Shaping a nanobody against a GNAT acetyltransferase

The target is a GNAT family acetyltransferase from Roseateles toxinivorans, possibly just one domain of the protein. The site is a largely helical surface, with neighbouring loops and strands, that mixes aromatic, aliphatic and charged side chains.

The target sequence: MQIRRASASDLPPFVALQLAGWRLAYRDLLPASLLGPQLEQEKKAFWALRFAQQTENQLLAVVSEGGKCLGLVCAFRAAPVDGGCYIEHIYVAPEAHRRGLGRELMSYAVR

The starting nanobody: EVQLVESGGGLVQAGGSLRLSCVASGIFYSLHHMAWYRQPPGNERDWVATIMGGTPNYADSVKGRFTVSRDNAKNTLYLQMNSLEPEDTATYYCWDLNRNIWGQGTLVTVSS

Predicted complex (target, then binder):
Amino acid sequence: MQIRRASASDLPPFVALQLAGWRLAYRDLLPASLLGPQLEQEKKAFWALRFAQQTENQLLAVVSEGGKCLGLVCAFRAAPVDGGCYIEHIYVAPEAHRRGLGRELMSYAVR
Amino acid sequence: EVQLVESGGGLVQAGGSLRLSCVASGIFYSLHHMAWYRQPPGNERDWVATIMGGTPNYADSVKGRFTVSRDNAKNTLYLQMNSLEPEDTATYYCWDLNRNIWGQGTLVTVSS
Repeated sequence: MQIRRASASDLPPFVALQLAGWRLAYRDLLPASLLGPQLEQEKKAFWALRFAQQTENQLLAVVSEGGKCLGLVCAFRAAPVDGGCYIEHIYVAPEAHRRGLGRELMSYAVR
Repeated sequence: EVQLVESGGGLVQAGGSLRLSCVASGIFYSLHHMAWYRQPPGNERDWVATIMGGTPNYADSVKGRFTVSRDNAKNTLYLQMNSLEPEDTATYYCWDLNRNIWGQGTLVTVSS
């Protein structure tokens, strides 16, 4: 298991991971059409913006195992409250749940 | 912790209009992937509308009558409901798809 800052090459595998997780988790809650290409396009655009706008105050980090992406955290280290860290998004693939990866990603983001 | 609180429900006559609000409490929260669901009395929750990254989508039964929107500056999701029919009677729920959390709901009753 490895946690590191995300690079541009992490974008495609992470989007694919989140898409698969959403399609599985929400298949009985949303119409199939909303889990199709429009969701893919929205996810690509959303994360492409985040990957392109990384700054000193914005952190993207991925957790991987054997080169396979299992999750990502997007955090802001904006000034405000005592140097606090704001977690904008955190995602861990369902097959990797219950392994503490979400907690590890949050710990990485706040250090 | 993020909480979603719906409001704006009430009793309205058929043909009338209501606007529901869903306010997200929490620090620096983004309402990018949100939905409205409803639960008619004695039935399962049904999808009503979704807004994903600014793109709204609607169930066929409400298309043209309901409009979903959001105001990120106020952390508020809206559902404008027009031309209400008795079959729209339900408890309406706000849902954050990213965090998979639901509000407590607001009751809408449409009388004939």

Every structure and every verdict on binding here comes from computation, and none has been measured. Residues are numbered sequentially along each chain, without an antibody numbering scheme.

At the start, the binder's CDR1 sets F28 against target Y86, H32 against target F46, and H33 against target W22, E42 and F46. In CDR3, W95 and L97 cover a patch around target Y26 and L30. Framework residues Y37 and W47 and CDR2's N57 meet the target stretch from L29 to L34. Each step makes substitutions in the incumbent, the best binder so far, and is compared with it.

What do F28Y, H32V, H33M and N57Q do together? They are predicted to weaken binding, so the starting design stays. The variant cannot be placed with confidence. Methionine is a poor substitute for H33's hydrogen bond to target E42, and valine offers target F46 no ring, but any of the four could be responsible.

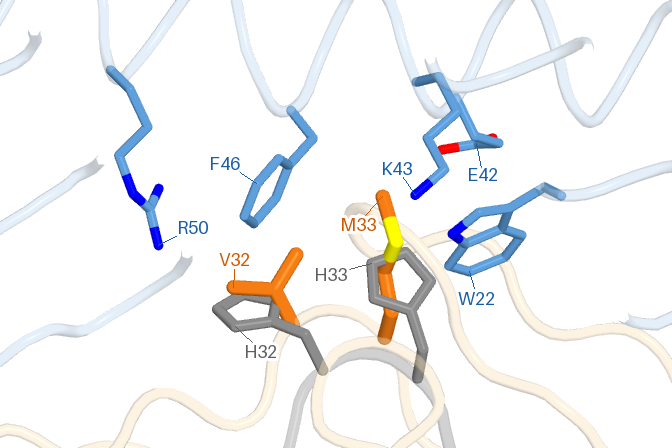
H33M and H32V near target W22, E42 and F46, with old side chains in gray, new ones in orange and target residues in blue. In every panel, a dashed line is a polar contact in that particular model; some don't hold up in repeat predictions, and the text doesn't count them.

How do Y29F, H32Y, W95L and N98D fare? The variant ranks better and becomes the incumbent. Binder N98 only grazed the target, whereas D98 forms a salt bridge with target K43 and rests against H89. Binder Y32 keeps the contact with target F46, and M52 and W102 pick up target W22 and L29, respectively. The new charge pair plausibly helps, while the smaller L95 gives up most of the tryptophan's packing.

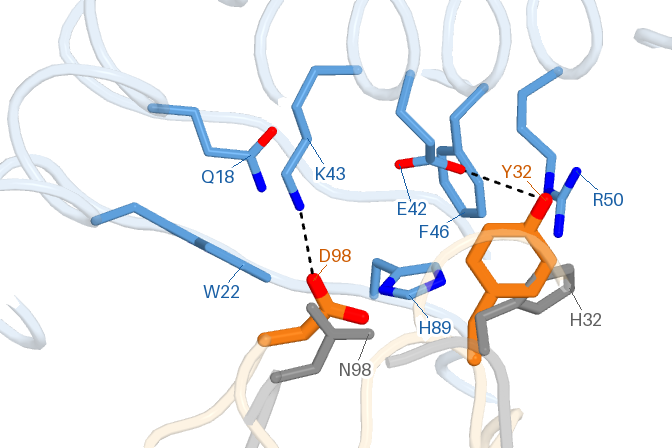
N98D and H32Y with target W22, K43, F46, R50 and H89.

What about S30T, Y32L and L97V? They are predicted to impair binding severely, and no reliable pose emerges. In the incumbent, L97 lies against target W22, Y26 and L30, with its backbone hydrogen-bonded to Y26. A shorter valine may not fill that space, though the binder also loses the ring that meets target F46.

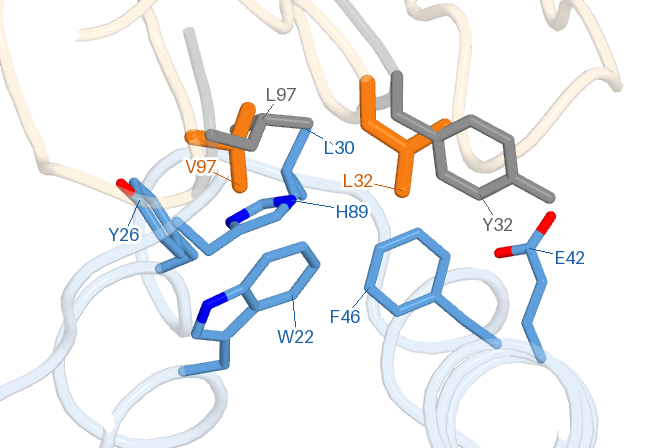
L97V and Y32L beside target W22, Y26, L30 and F46.

Where do S30G, P56I and D96E lead? They are predicted to strengthen binding, and all three are carried forward. The contacts do not explain why: binder position 30 loses its hydrogen bonds to target Y86, position 56 stays clear of the target, and position 96 still only brushes target Y26. Adding a glycine and removing a proline may let the loops settle differently.

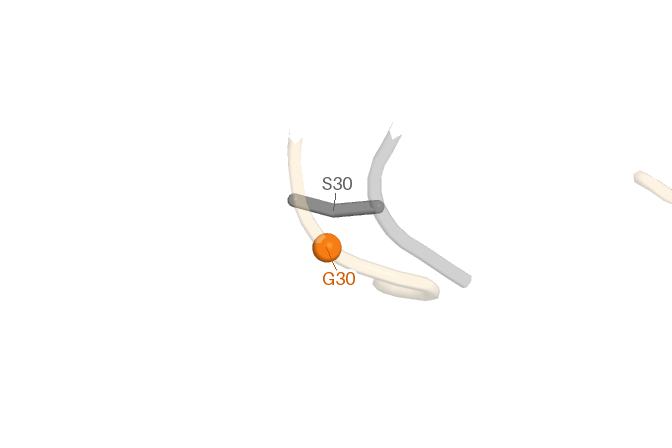
S30G, with the old binder laid onto the new pose and no target residue close enough to draw.

What happens with Y32D, T55E, L97Y and D98Y? The design ranks far worse and lacks a trustworthy pose. Binder Y32, which now also hydrogen-bonds to target R50, loses its ring, and position 98 loses the charge that pairs with target K43. Either loss could matter, as could the extra bulk at 97.

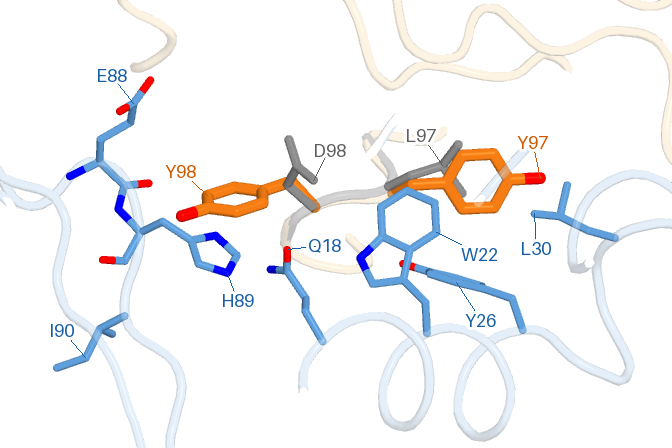
D98Y and L97Y, laid onto the earlier design's pose, near target W22, Y26, L30 and H89.

How does the pair L95I and R99Y compare? It is predicted to weaken binding. Binder R99 hydrogen-bonds to the backbone of target E88, while tyrosine instead packs against I90 and bonds to its backbone. Binder I95 loses even the leucine's light touch on target Y26. New contacts elsewhere apparently do not compensate.

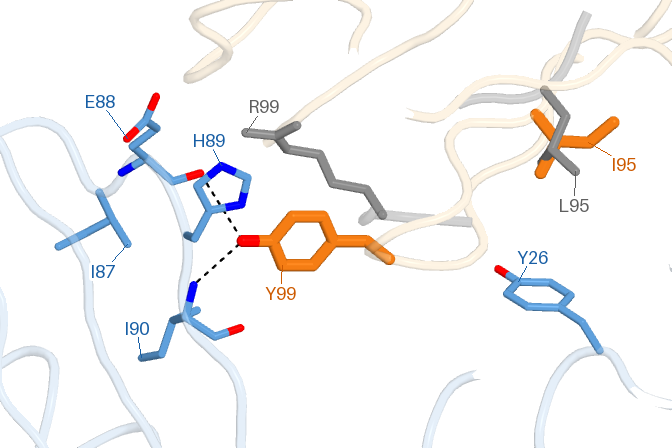
R99Y and L95I with target Y26, E88 and I90.

What comes of F29Y, G53Y, T55S and L97G? Predicted binding is much weaker, and the pose is uncertain. Glycine at 97 leaves no side chain to cover target W22 and Y26, and tyrosine at 53 adds bulk close to target E42. Both are plausible costs.

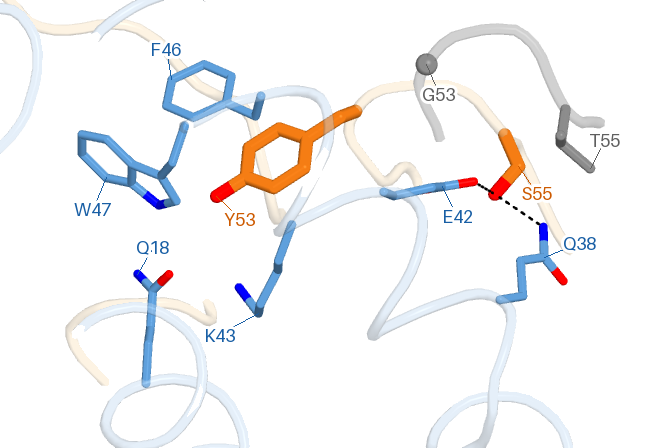
G53Y and T55S near target Q38, E42, K43 and F46.

And F28R, F29I, H33Y and E96S? This set ranks far worse. Binder Y33 still reaches target W22 and E42, and adds L39, but lacks the histidine's hydrogen bond to E42 and its contact with F46. Binder Y32 also leaves target F46 and R50, and I29 drops the phenylalanine's packing on target F76 and E88. CDR1 seems to have slipped from its seat.

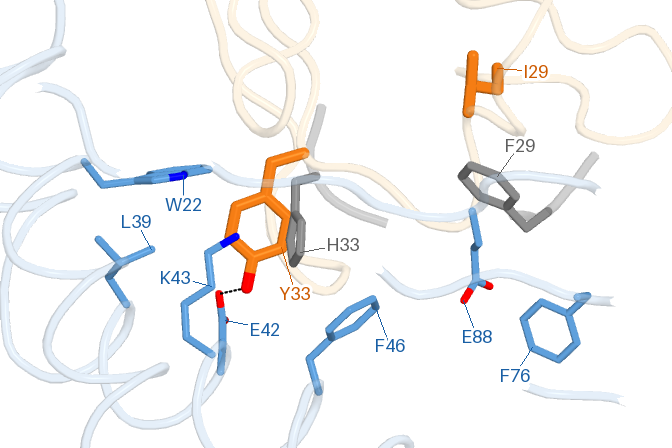
H33Y and F29I with target W22, E42, F46, F76 and E88.

What is the effect of F28L, T50M and E96W? They are predicted to impair binding. Binder F28 has no stable contact in this incumbent, whereas L28 packs against target Y86 and bonds to it through its backbone. Binder M50 sits more fully on target L30 and L34, and W96 merely skims target Y26. These added contacts leave the decline unexplained.

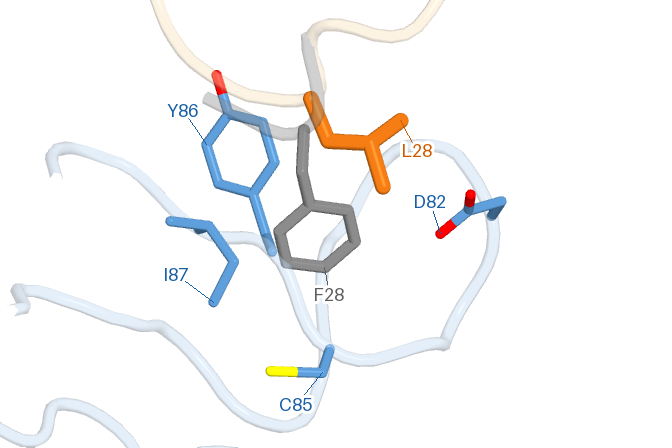
F28L near target Y86 and I87, with the old binder laid onto the new pose.

What if only F28Y and F29L are made? The result ranks worse. Binder Y28 gains target Y86, but L29 leaves target F76 and hardly reaches E88. The exchange may be an unfavorable one, although the two effects cannot be separated.

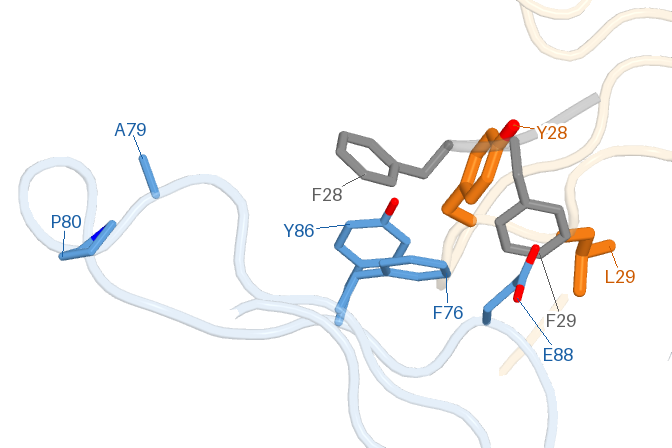
F28Y and F29L beside target F76, Y86 and E88.

How do F28N, T50I and N57Y turn out? Together they are predicted to weaken binding sharply. Binder N28 meets target Y86, I50 spreads over target L30, P31 and L34, and Y57 stays on L34. Meanwhile binder W47 loses target L34 and F29 loses target E88. Larger side chains around L34 may be displacing the framework tryptophan.

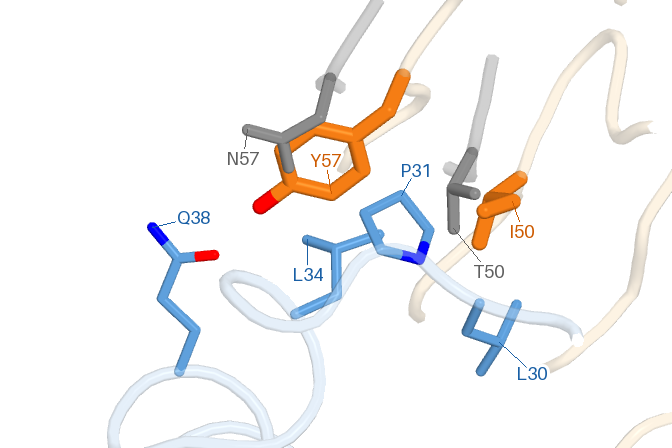
T50I and N57Y with target L30, P31, L34 and Q38.

What follows from F29Y, I56P, E96D and D98N, all returns to starting residues? The design ranks far worse. Binder N98 hydrogen-bonds to target H89 but cannot form the salt bridge with K43, and Y29 shifts to target Y86. Positions 56 and 96 show no change in contacts. This fits a role for the charge at 98 without isolating it.

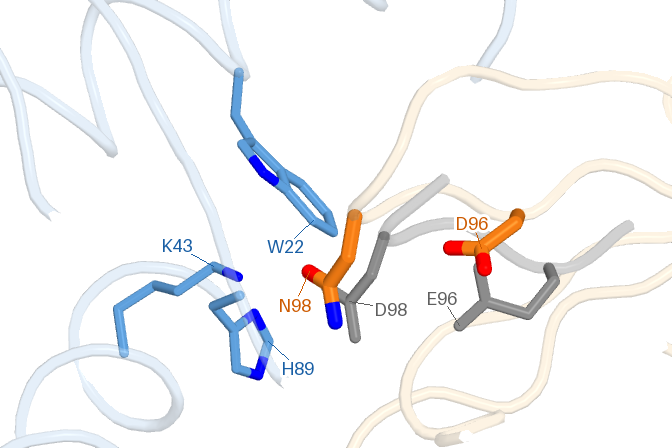
D98N and E96D near target W22, K43 and H89.

What do H33S, G53E and D98P bring? They are predicted to impair binding greatly, leaving no dependable pose. Serine is probably too small to span target W22, E42 and F46, glutamate at 53 puts like charge near target E42, and proline removes the partner of target K43.

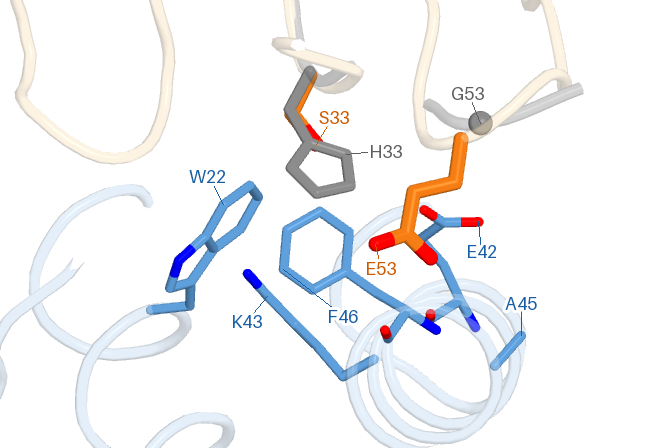
G53E and H33S, laid onto the earlier design's pose, near target W22, E42 and F46.

How about two phenylalanines, L97F and D98F? The pair ranks far worse, with no convincing placement. Only the leucine on target W22 and Y26 and the aspartate on target K43 have changed, so at least one of them appears hard to replace with an aromatic ring.

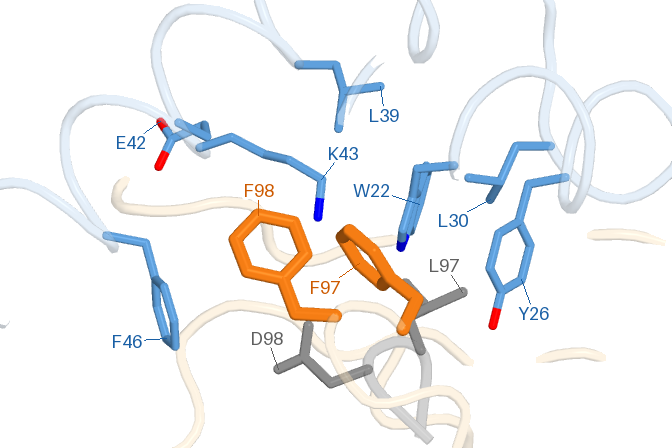
D98F and L97F with target W22, Y26, L30 and K43.

Where do T50V, G53S, L95M and R99G leave the design? Predicted binding weakens substantially. Binder V50 packs against target L30 and L34, S53 hydrogen-bonds to target E42, and M95 reaches target Y26. However, G99 loses the bond to target E88's backbone, and CDR1 gives up packing on target E42 and E88 and its bond to R50. The local gains may come at the expense of the overall fit.

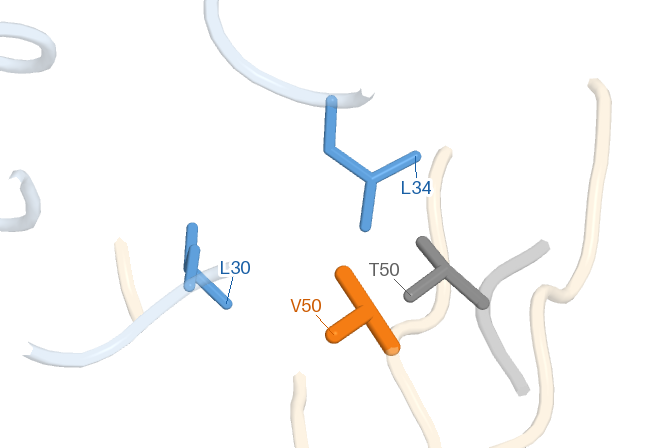
T50V beside target L30 and L34.

What about H33V, M52R and D98T? The variant ranks far worse, and its position on the target is unresolved. Binder M52 had been lying against target W22, L39 and E42, a partly greasy spot that may not suit arginine. The side chains that bond to target E42 and K43 disappear as well.

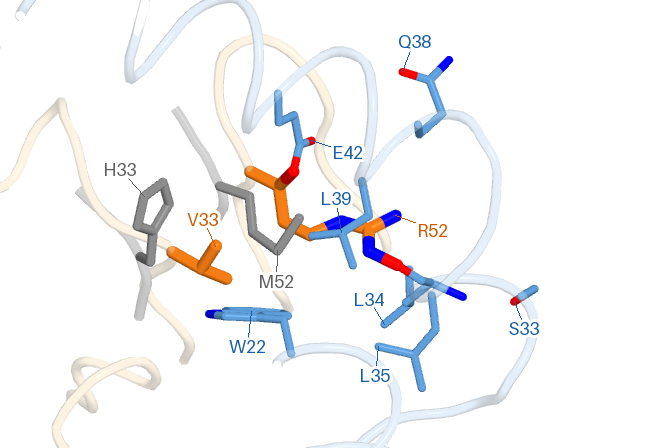
M52R and H33V near target W22, L39 and E42.

What do F29G and L95W do? They are predicted to improve binding, making this the incumbent. Where leucine only grazed target Y26, the restored tryptophan covers Y26, L29 and L30, a patch well suited to a broad ring. Binder G29 gives up target F76 and E88, and Y32 loses its bond to target R50, but F28 gains a backbone hydrogen bond to target Y86 and D98 now touches target W22. The tryptophan is the simpler explanation, though a more flexible CDR1 may contribute.

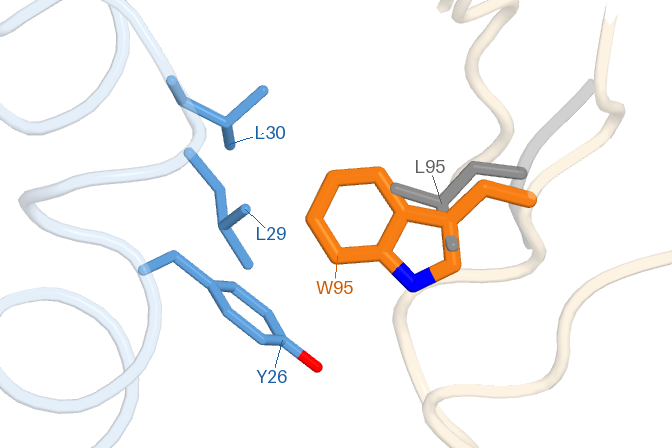
L95W against target Y26, L29 and L30.

How do G26S, G53N, W95Y and L97I perform? They rank far worse and yield no credible pose. The CDR3 substitutions look conservative, yet both reshape the surface facing target Y26. Losing two glycines could also restrict the loops.

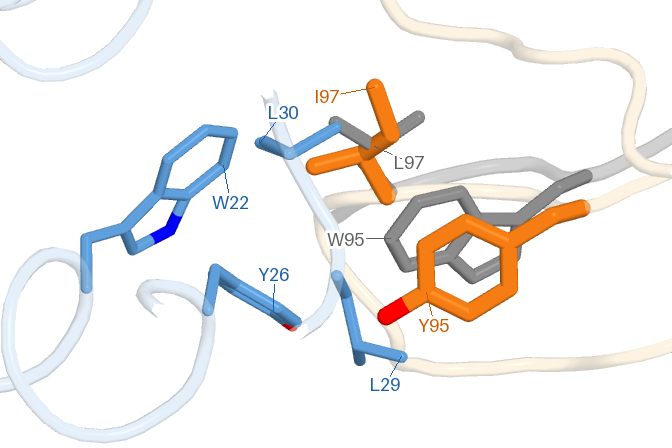
L97I and W95Y with target W22, Y26, L29 and L30.

What results from W95S and L97F? They are predicted to weaken binding markedly. Binder F97 keeps the leucine's contacts and adds target L30, but S95 abandons the tryptophan's patch. Binder M52 and D98 also lose target W22, and N57 loses a hydrogen bond to target Q38. Phenylalanine can evidently be accommodated here, so the emptied position 95 is a likely contributor.

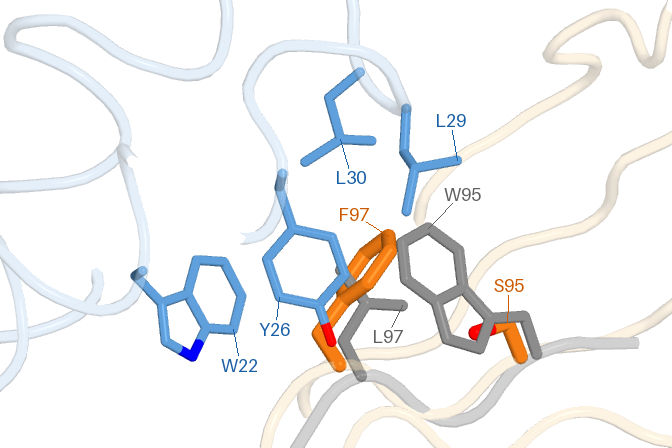
L97F and W95S near target W22, Y26, L29 and L30.

The best design overall is the one made by F29G and L95W. It ranks far better than the start, has a confidently predicted interface, and carries the net substitutions Y29G, S30G, H32Y, P56I, D96E and N98D.

Its sequence: EVQLVESGGGLVQAGGSLRLSCVASGIFGGLYHMAWYRQPPGNERDWVATIMGGTINYADSVKGRFTVSRDNAKNTLYLQMNSLEPEDTATYYCWELDRNIWGQGTLVTVSS

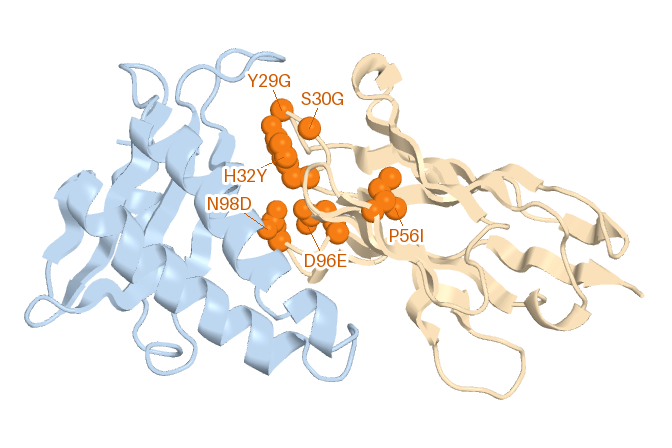
The final complex, with the target in pale blue, the binder in pale orange and side chains that differ from the start as orange spheres.

For this target, the predictions favor a CDR3 with a broad aromatic at 95 over target Y26, L29 and L30, leucine at 97 against target W22 and Y26, aspartate at 98 for target K43, and arginine at 99 to bond with target Y86 and the E88 backbone. In CDR1 they favor rings: F28 on target V81 and Y86, Y32 on target F46, and H33, which both packs and hydrogen-bonds to target E42. Glycine is acceptable at binder positions 29 and 30. Binder Y37, W47, T50, M52 and N57 complete the interface, mainly along the target stretch from L29 to Q38 and at W22.

The predictions discourage replacing binder H33, L97 or D98, adding bulk at 50 or 53, and trusting a design just because it makes new contacts. Since substitutions always came in groups, these preferences are inferred from recurring patterns.